Student: The target is a RidA family protein from Rhodobacterales.

Target sequence: MAQSIHVPGLQHTPPIPNAARVGPLLESGGIVGVDPATRQVPEDLAGQCAQMFANMRAILAAAGAEPSQVVKLTVWMVPGAGKEALDAEWLAMWPDAAQRPARQTFDGALKAPVRIQCAFTAWGGVKPHPTKVAAV

Starting minibinder: GLSGPERLAERQRRLAMAREAIREFRAEGLEVTDKDKAEVYFAYLHVPLREAKRLLRALRRRLRRRQRRQ

Tutor: Every structure and binding outcome here comes from computation rather than measurement.

Student: What's the binding verdict on L8->E in the binder?

Tutor: Indifferent: no real change is predicted. In the parent, L8 on helix 1 lies against target R57 and A58. Glutamate could pair with that arginine, but the mutant has no reliable pose to show it. The parent stays.

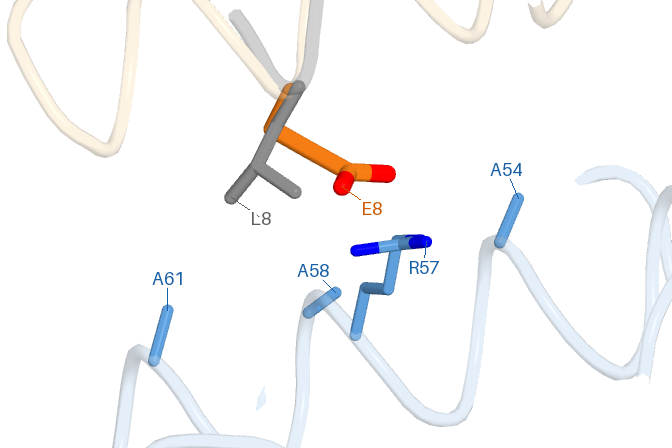
L8->E near target A54, R57, A58 and A61, with the old side chain gray, the new one orange and target residues blue. Each close-up shows one of several predicted models, with close polar atoms joined by dashes; some don't hold up in repeat predictions, and the text doesn't count them.

Student: How would you tag A9->R + Q12->A + A43->F: better, worse or tie?

Tutor: Worse, by prediction. Binder A9 on helix 1 and A43 on helix 2 have no steady target contact, while Q12 rests on target P36 and hydrogen-bonds to Q51. Losing that amide may hurt, but the mutant's placement is uncertain and no substitution is isolated.

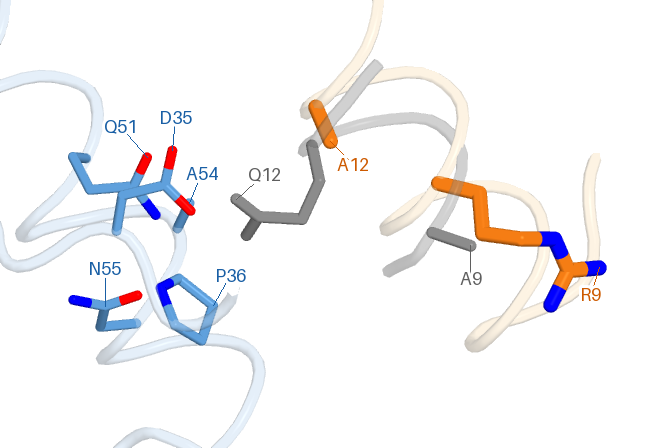
Q12->A and A9->R, with target D35, P36, Q51, A54 and N55.

Student: Give me a call on L45->Y: keep, cut or indifferent?

Tutor: Cut; predicted binding worsens. Binder L45 on helix 2 sits against target A50. Tyrosine may be too bulky there, though without a dependable pose that is only an inference.

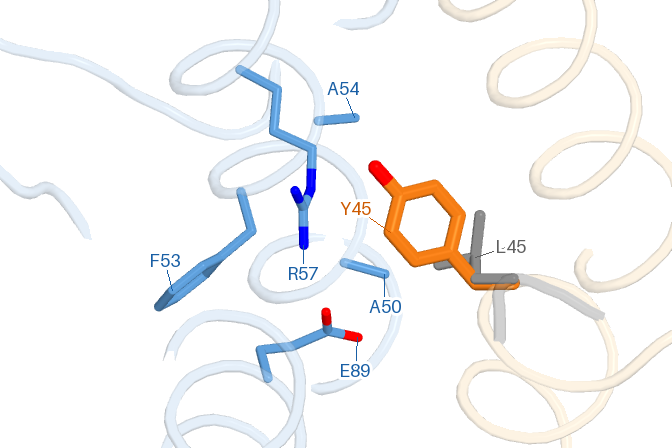
L45->Y, with target A50, F53, A54, R57 and E89.

Student: Is R11->L + R19->V + R26->K a downgrade from the parent?

Tutor: Yes, a predicted downgrade. On binder helix 1, R11 lies against the like-charged target R57, R19 forms a salt bridge with target D35 and a hydrogen bond to Q51, and R26 grazes target E43. Valine can make neither bond, which may outweigh any relief from repulsion. The mutant cannot be placed with confidence.

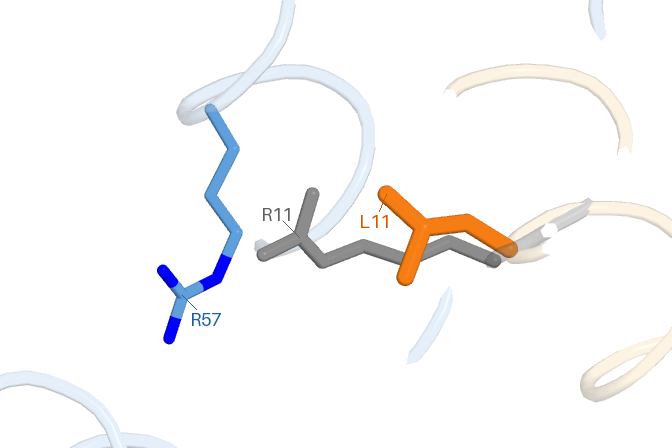
R11->L beside target R57, with the mutant laid onto the parent's pose.

Student: What would you anticipate from R11->F alone?

Tutor: A large improvement in predicted binding. The arginine beside target R57 gives way to a ring lying on target A50, Q51 and A54. Removing repulsion and covering small nonpolar side chains could both help. The pose shifts, adding salt bridges from binder D34 to target R115 and binder K37 to target D44, while binder L8 leaves target R57 and A58. This mutant becomes the parent.

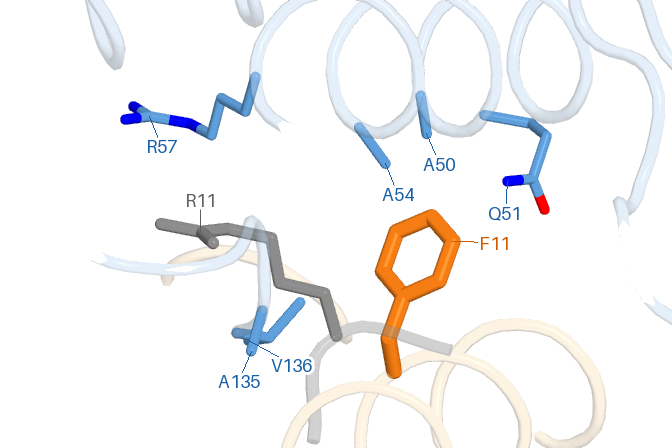
R11->F, with target A50, Q51, A54 and R57.

Student: Is L8->E + L15->R + K37->S likely to harm binding?

Tutor: No, it is predicted to help. Binder L8 has no steady contact, whereas E8 forms a salt bridge with target R57. On the same helix, L15 only brushes target A50 and Q51, whereas R15 rests on A50 and pairs with target E89. On helix 2, S37 still touches target D44 but gives up lysine's salt bridge. As the pose shifts, binder R26 pairs with that aspartate and binder F11 moves to target A92. Better charge matching may explain the gain, and all three substitutions carry forward.

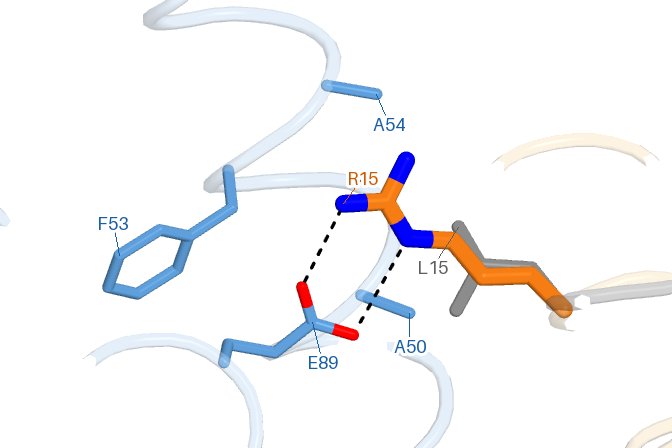
L15->R near target A50, F53, A54 and E89, with the old binder laid onto the new pose.

Student: What's the verdict on E8->D + L56->A?

Tutor: Favorable: stronger predicted binding. The shorter D8 keeps the salt bridge to target R57, and position 56 on binder helix 3 has no steady target contact before or after. Binder K35 gains contact with target E84, but the contacts don't clearly explain the improvement. This is the new parent.

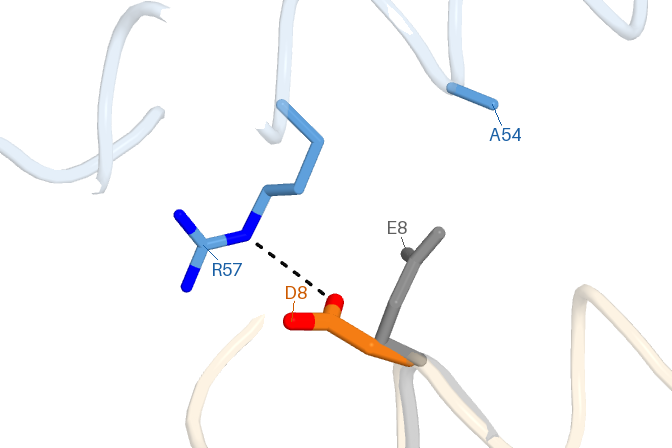
E8->D, with target A54 and R57.

Student: Better, worse or tie for R7->V + S37->Q?

Tutor: Worse, as modelled. On helix 1, R7 grazes target A92, and V7 loses that touch. Binder Q37 lies on target D44 as serine does, but the binder adopts a different pose. The longer side chain or the lost charge could be responsible.

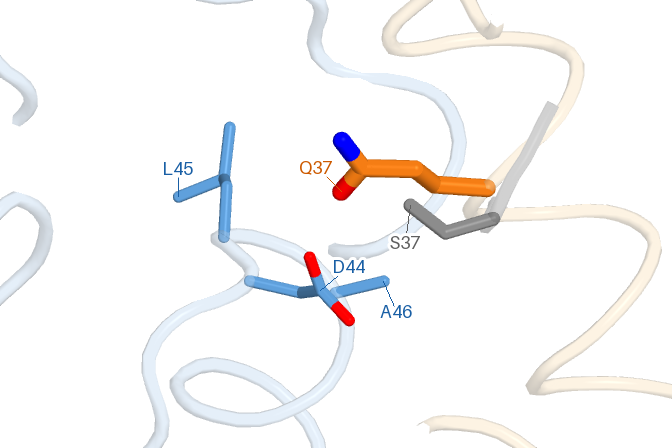
S37->Q, with target D44, L45 and A46.

Student: Keep, cut or indifferent on F11->Y + R15->K + A38->Q?

Tutor: Indifferent; predicted binding is flat. Where F11 touches target A92, Y11 lies on target A50 and A54 and hydrogen-bonds to E89 and the A50 backbone. Binder K15 trades the salt bridge with target E89 for a hydrogen bond to Q51. On helix 2, Q38 keeps alanine's contacts with target E84 and A85. The shifted pose breaks the bridge from binder D8 to target R57, so gains and losses may cancel. The parent stays.

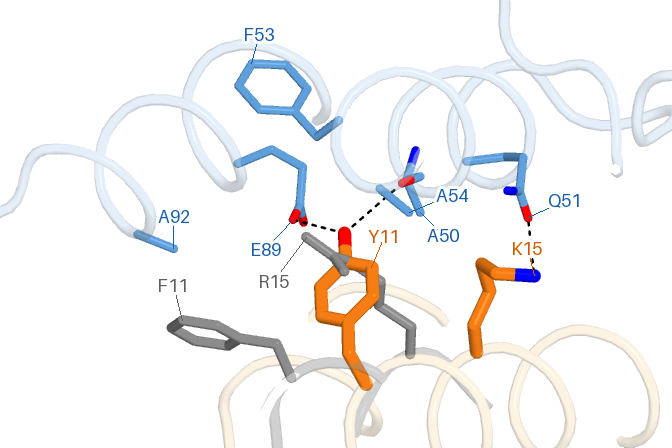
R15->K and F11->Y, with target A50, Q51, A54, E89 and A92.

Student: Should A38->Y + F42->M count as a downgrade?

Tutor: Yes, a large predicted downgrade. Both helix 2 positions keep their partners: target E84 and A85 for 38, and target A88 for 42. The pose shifts, however, and binder D8 loses target R57. Tyrosine's bulk or the loss of the phenylalanine ring may matter, but the contacts don't explain so steep a fall.

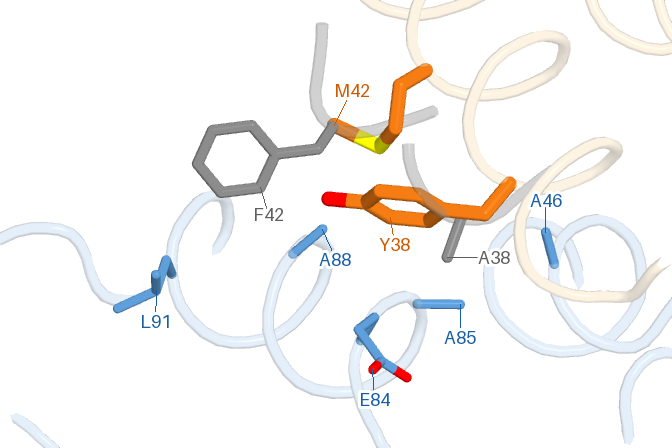
A38->Y and F42->M, with target A46, E84, A85, A88 and L91.

Student: What would you expect from Y41->V?

Tutor: A sharp decline in predicted binding. Y41 on binder helix 2 covers target A46, G47 and A50. Such small residues leave room for a broad ring to lie close to the target helix. Valine probably cannot span that patch, and it also favors helices less. No trustworthy pose emerges for the mutant.

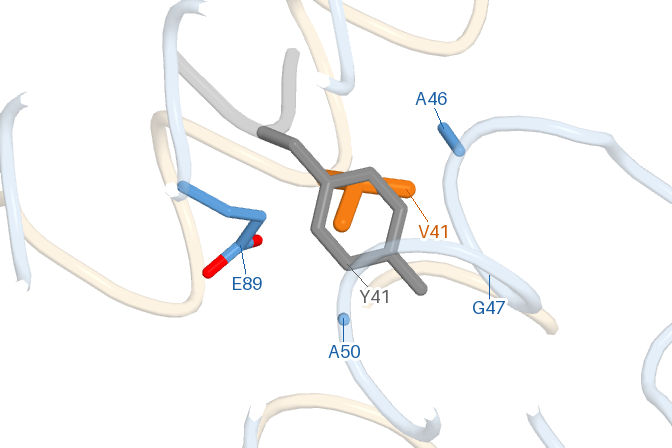
Y41->V, with target A46, G47, A50 and E89.

Student: Is G1->D + F11->Q + Q12->S likely to be harmful?

Tutor: No, it is predicted to be neutral. Position 1, in the binder's opening loop, makes no steady contact either way. Q11 only skims target R57 and A92, where F11 rests on A92, and S12 loses a faint touch on target A54. Binder D8 loses target R57, while binder F42 gains target L91. The tie hints that removing arginine from position 11 may matter more than adding a ring. The parent stays.

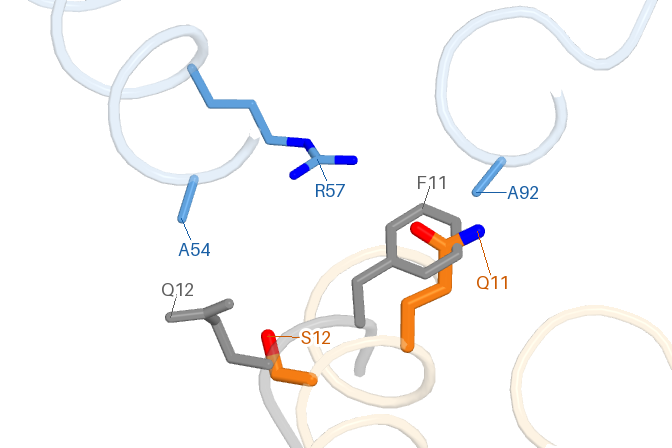
F11->Q and Q12->S, with target A54, R57 and A92.

Student: And the verdict on L2->F + F42->Q?

Tutor: Indifferent: computed binding hardly changes. Neither residue at loop position 2 holds a target contact, and Q42 meets target A88 as phenylalanine does, so a ring seems optional there. In the shifted pose, binder D8 loses its bridge to target R57 while binder R15 gains one to target D35, perhaps in compensation. Neither substitution is kept.

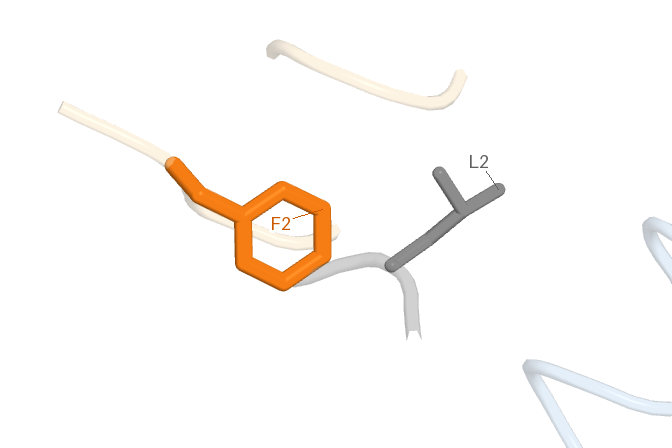
L2->F, with the old binder laid onto the new pose and no target residue close enough to draw.

Student: Which tag fits F42->Y + H46->I: better, worse or tie?

Tutor: A predicted tie. Binder Y42 stays on target A88. Further along helix 2, I46 keeps histidine's contacts with target L91 and A92 but loses those with A88, including a backbone hydrogen bond. Binder Y41 also slips off target G47. Nonpolar contact may be enough at 46, but the parent is unchanged.

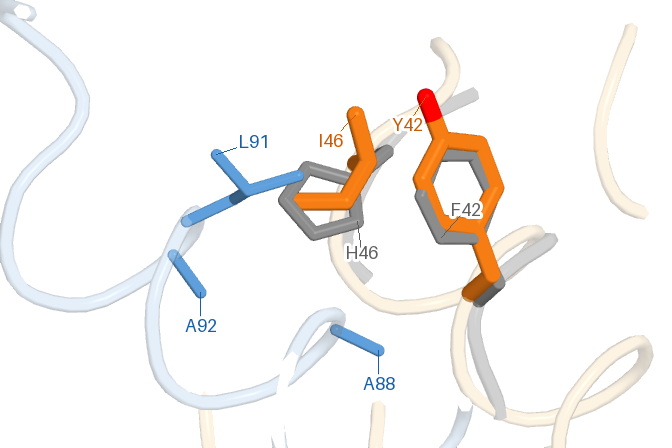
H46->I and F42->Y, with target A88, L91 and A92.

Student: What's your call on R26->Q + D34->A + L45->V?

Tutor: Cut; modelled binding worsens. Binder R26 loses its salt bridge to target D44, and D34 on helix 2 loses its bridge to target R115. Binder L45 lies on target A88 and E89, whereas V45 just grazes A50 in a different pose. Each loss is a plausible cost, but their shares can't be separated.

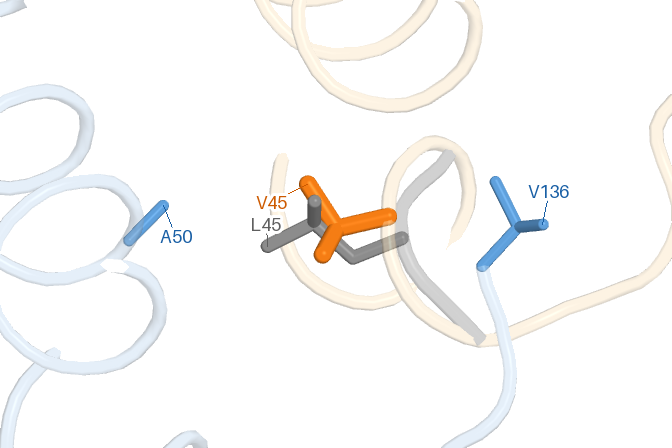
L45->V near target A50 and V136, with the old binder laid onto the new pose.

Student: Would L2->M + D8->Q + F42->M be a downgrade?

Tutor: Yes, a severe one by prediction. In the parent, L2 has no steady contact, D8 pairs with target R57, and F42 touches target A88. Neutral glutamine cannot form that salt bridge, though other mutants lose it and still tie. F42->M again accompanies a large drop, but never appears alone. With no reliable pose, the cause stays open.

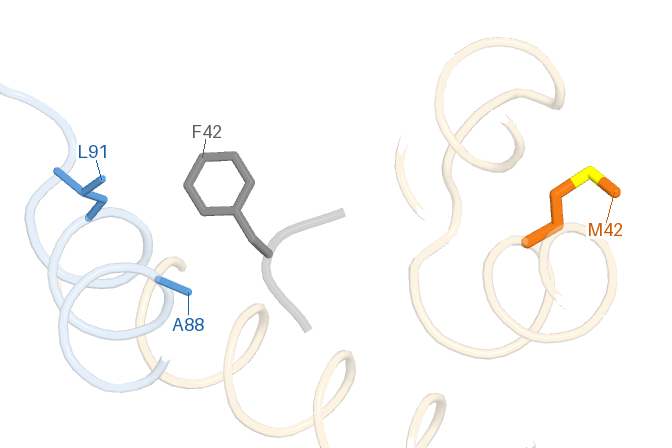
F42->M near target A88 and L91, with the mutant laid onto the parent's pose.

Student: What outcome would you anticipate for D8->E + R15->I?

Tutor: An improvement in predicted binding. Binder E8 keeps the salt bridge with target R57. Binder I15 gives up arginine's bridge to target E89 and lies against A50 and Q51. The pose shifts: binder F11 returns from target A92 to A50 and A54, binder Q12 regains its hydrogen bond to target Q51, and binder A38 leaves target E84 and A85. Perhaps isoleucine suits the alanine-rich surface while the longer acid keeps its partner in reach. Both substitutions are kept.

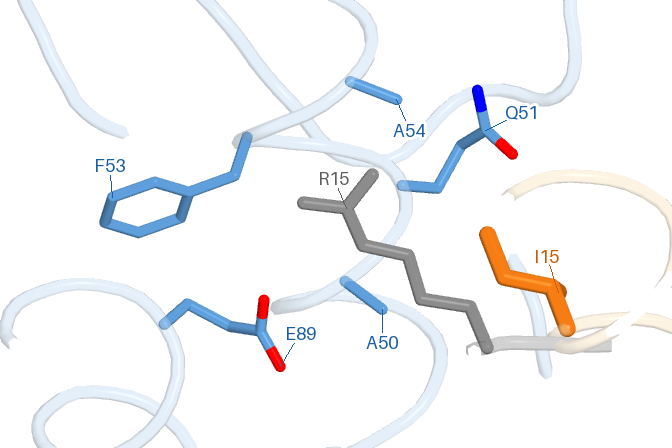
R15->I, with target A50, Q51, F53, A54 and E89.

Student: Which design is best overall?

Tutor: That last mutant, which differs from the start by L8->E + R11->F + L15->I + K37->S + L56->A. Its predicted binding is far better, and its interface is modelled with confidence.

Final sequence: GLSGPEREAEFQRRIAMAREAIREFRAEGLEVTDKDSAEVYFAYLHVPLREAKRLARALRRRLRRRQRRQ

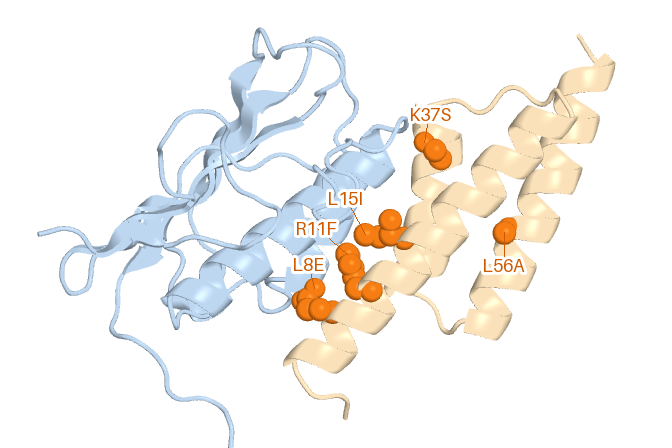
The whole final complex, with the target pale blue, the binder pale orange and side chains that differ from the start as orange spheres.

Student: So what does this target want from a binder?

Tutor: The predictions favor nonpolar cover over the small residues of the target helix: binder Y41 on target A46 and G47, binder F11 on target A50 and A54, and binder I15 on target A50 and Q51. Single substitutions support tyrosine over valine at 41 and phenylalanine over arginine at 11, although tyrosine and glutamine at 11 tie in combinations. Binder F42 adds contact with target A88, and binder I22 and S37 with target D44.

Around that center, they favor complementary charges: an acid at binder 8 for target R57, arginine at 26 for target E43 and D44, and aspartate at 34 for target R115. Binder Q12 and H46 supply hydrogen bonds to target Q51 and E89, though both appear replaceable. Support for these outer positions comes from combined substitutions, so it is less certain.

The predictions argue against a positive charge at binder 11 beside target R57, shrinking 41 to valine and, at least in the starting design, tyrosine at 45. More tentatively, they disfavor methionine at 42, tyrosine at 38 and removing the charges at 26 and 34.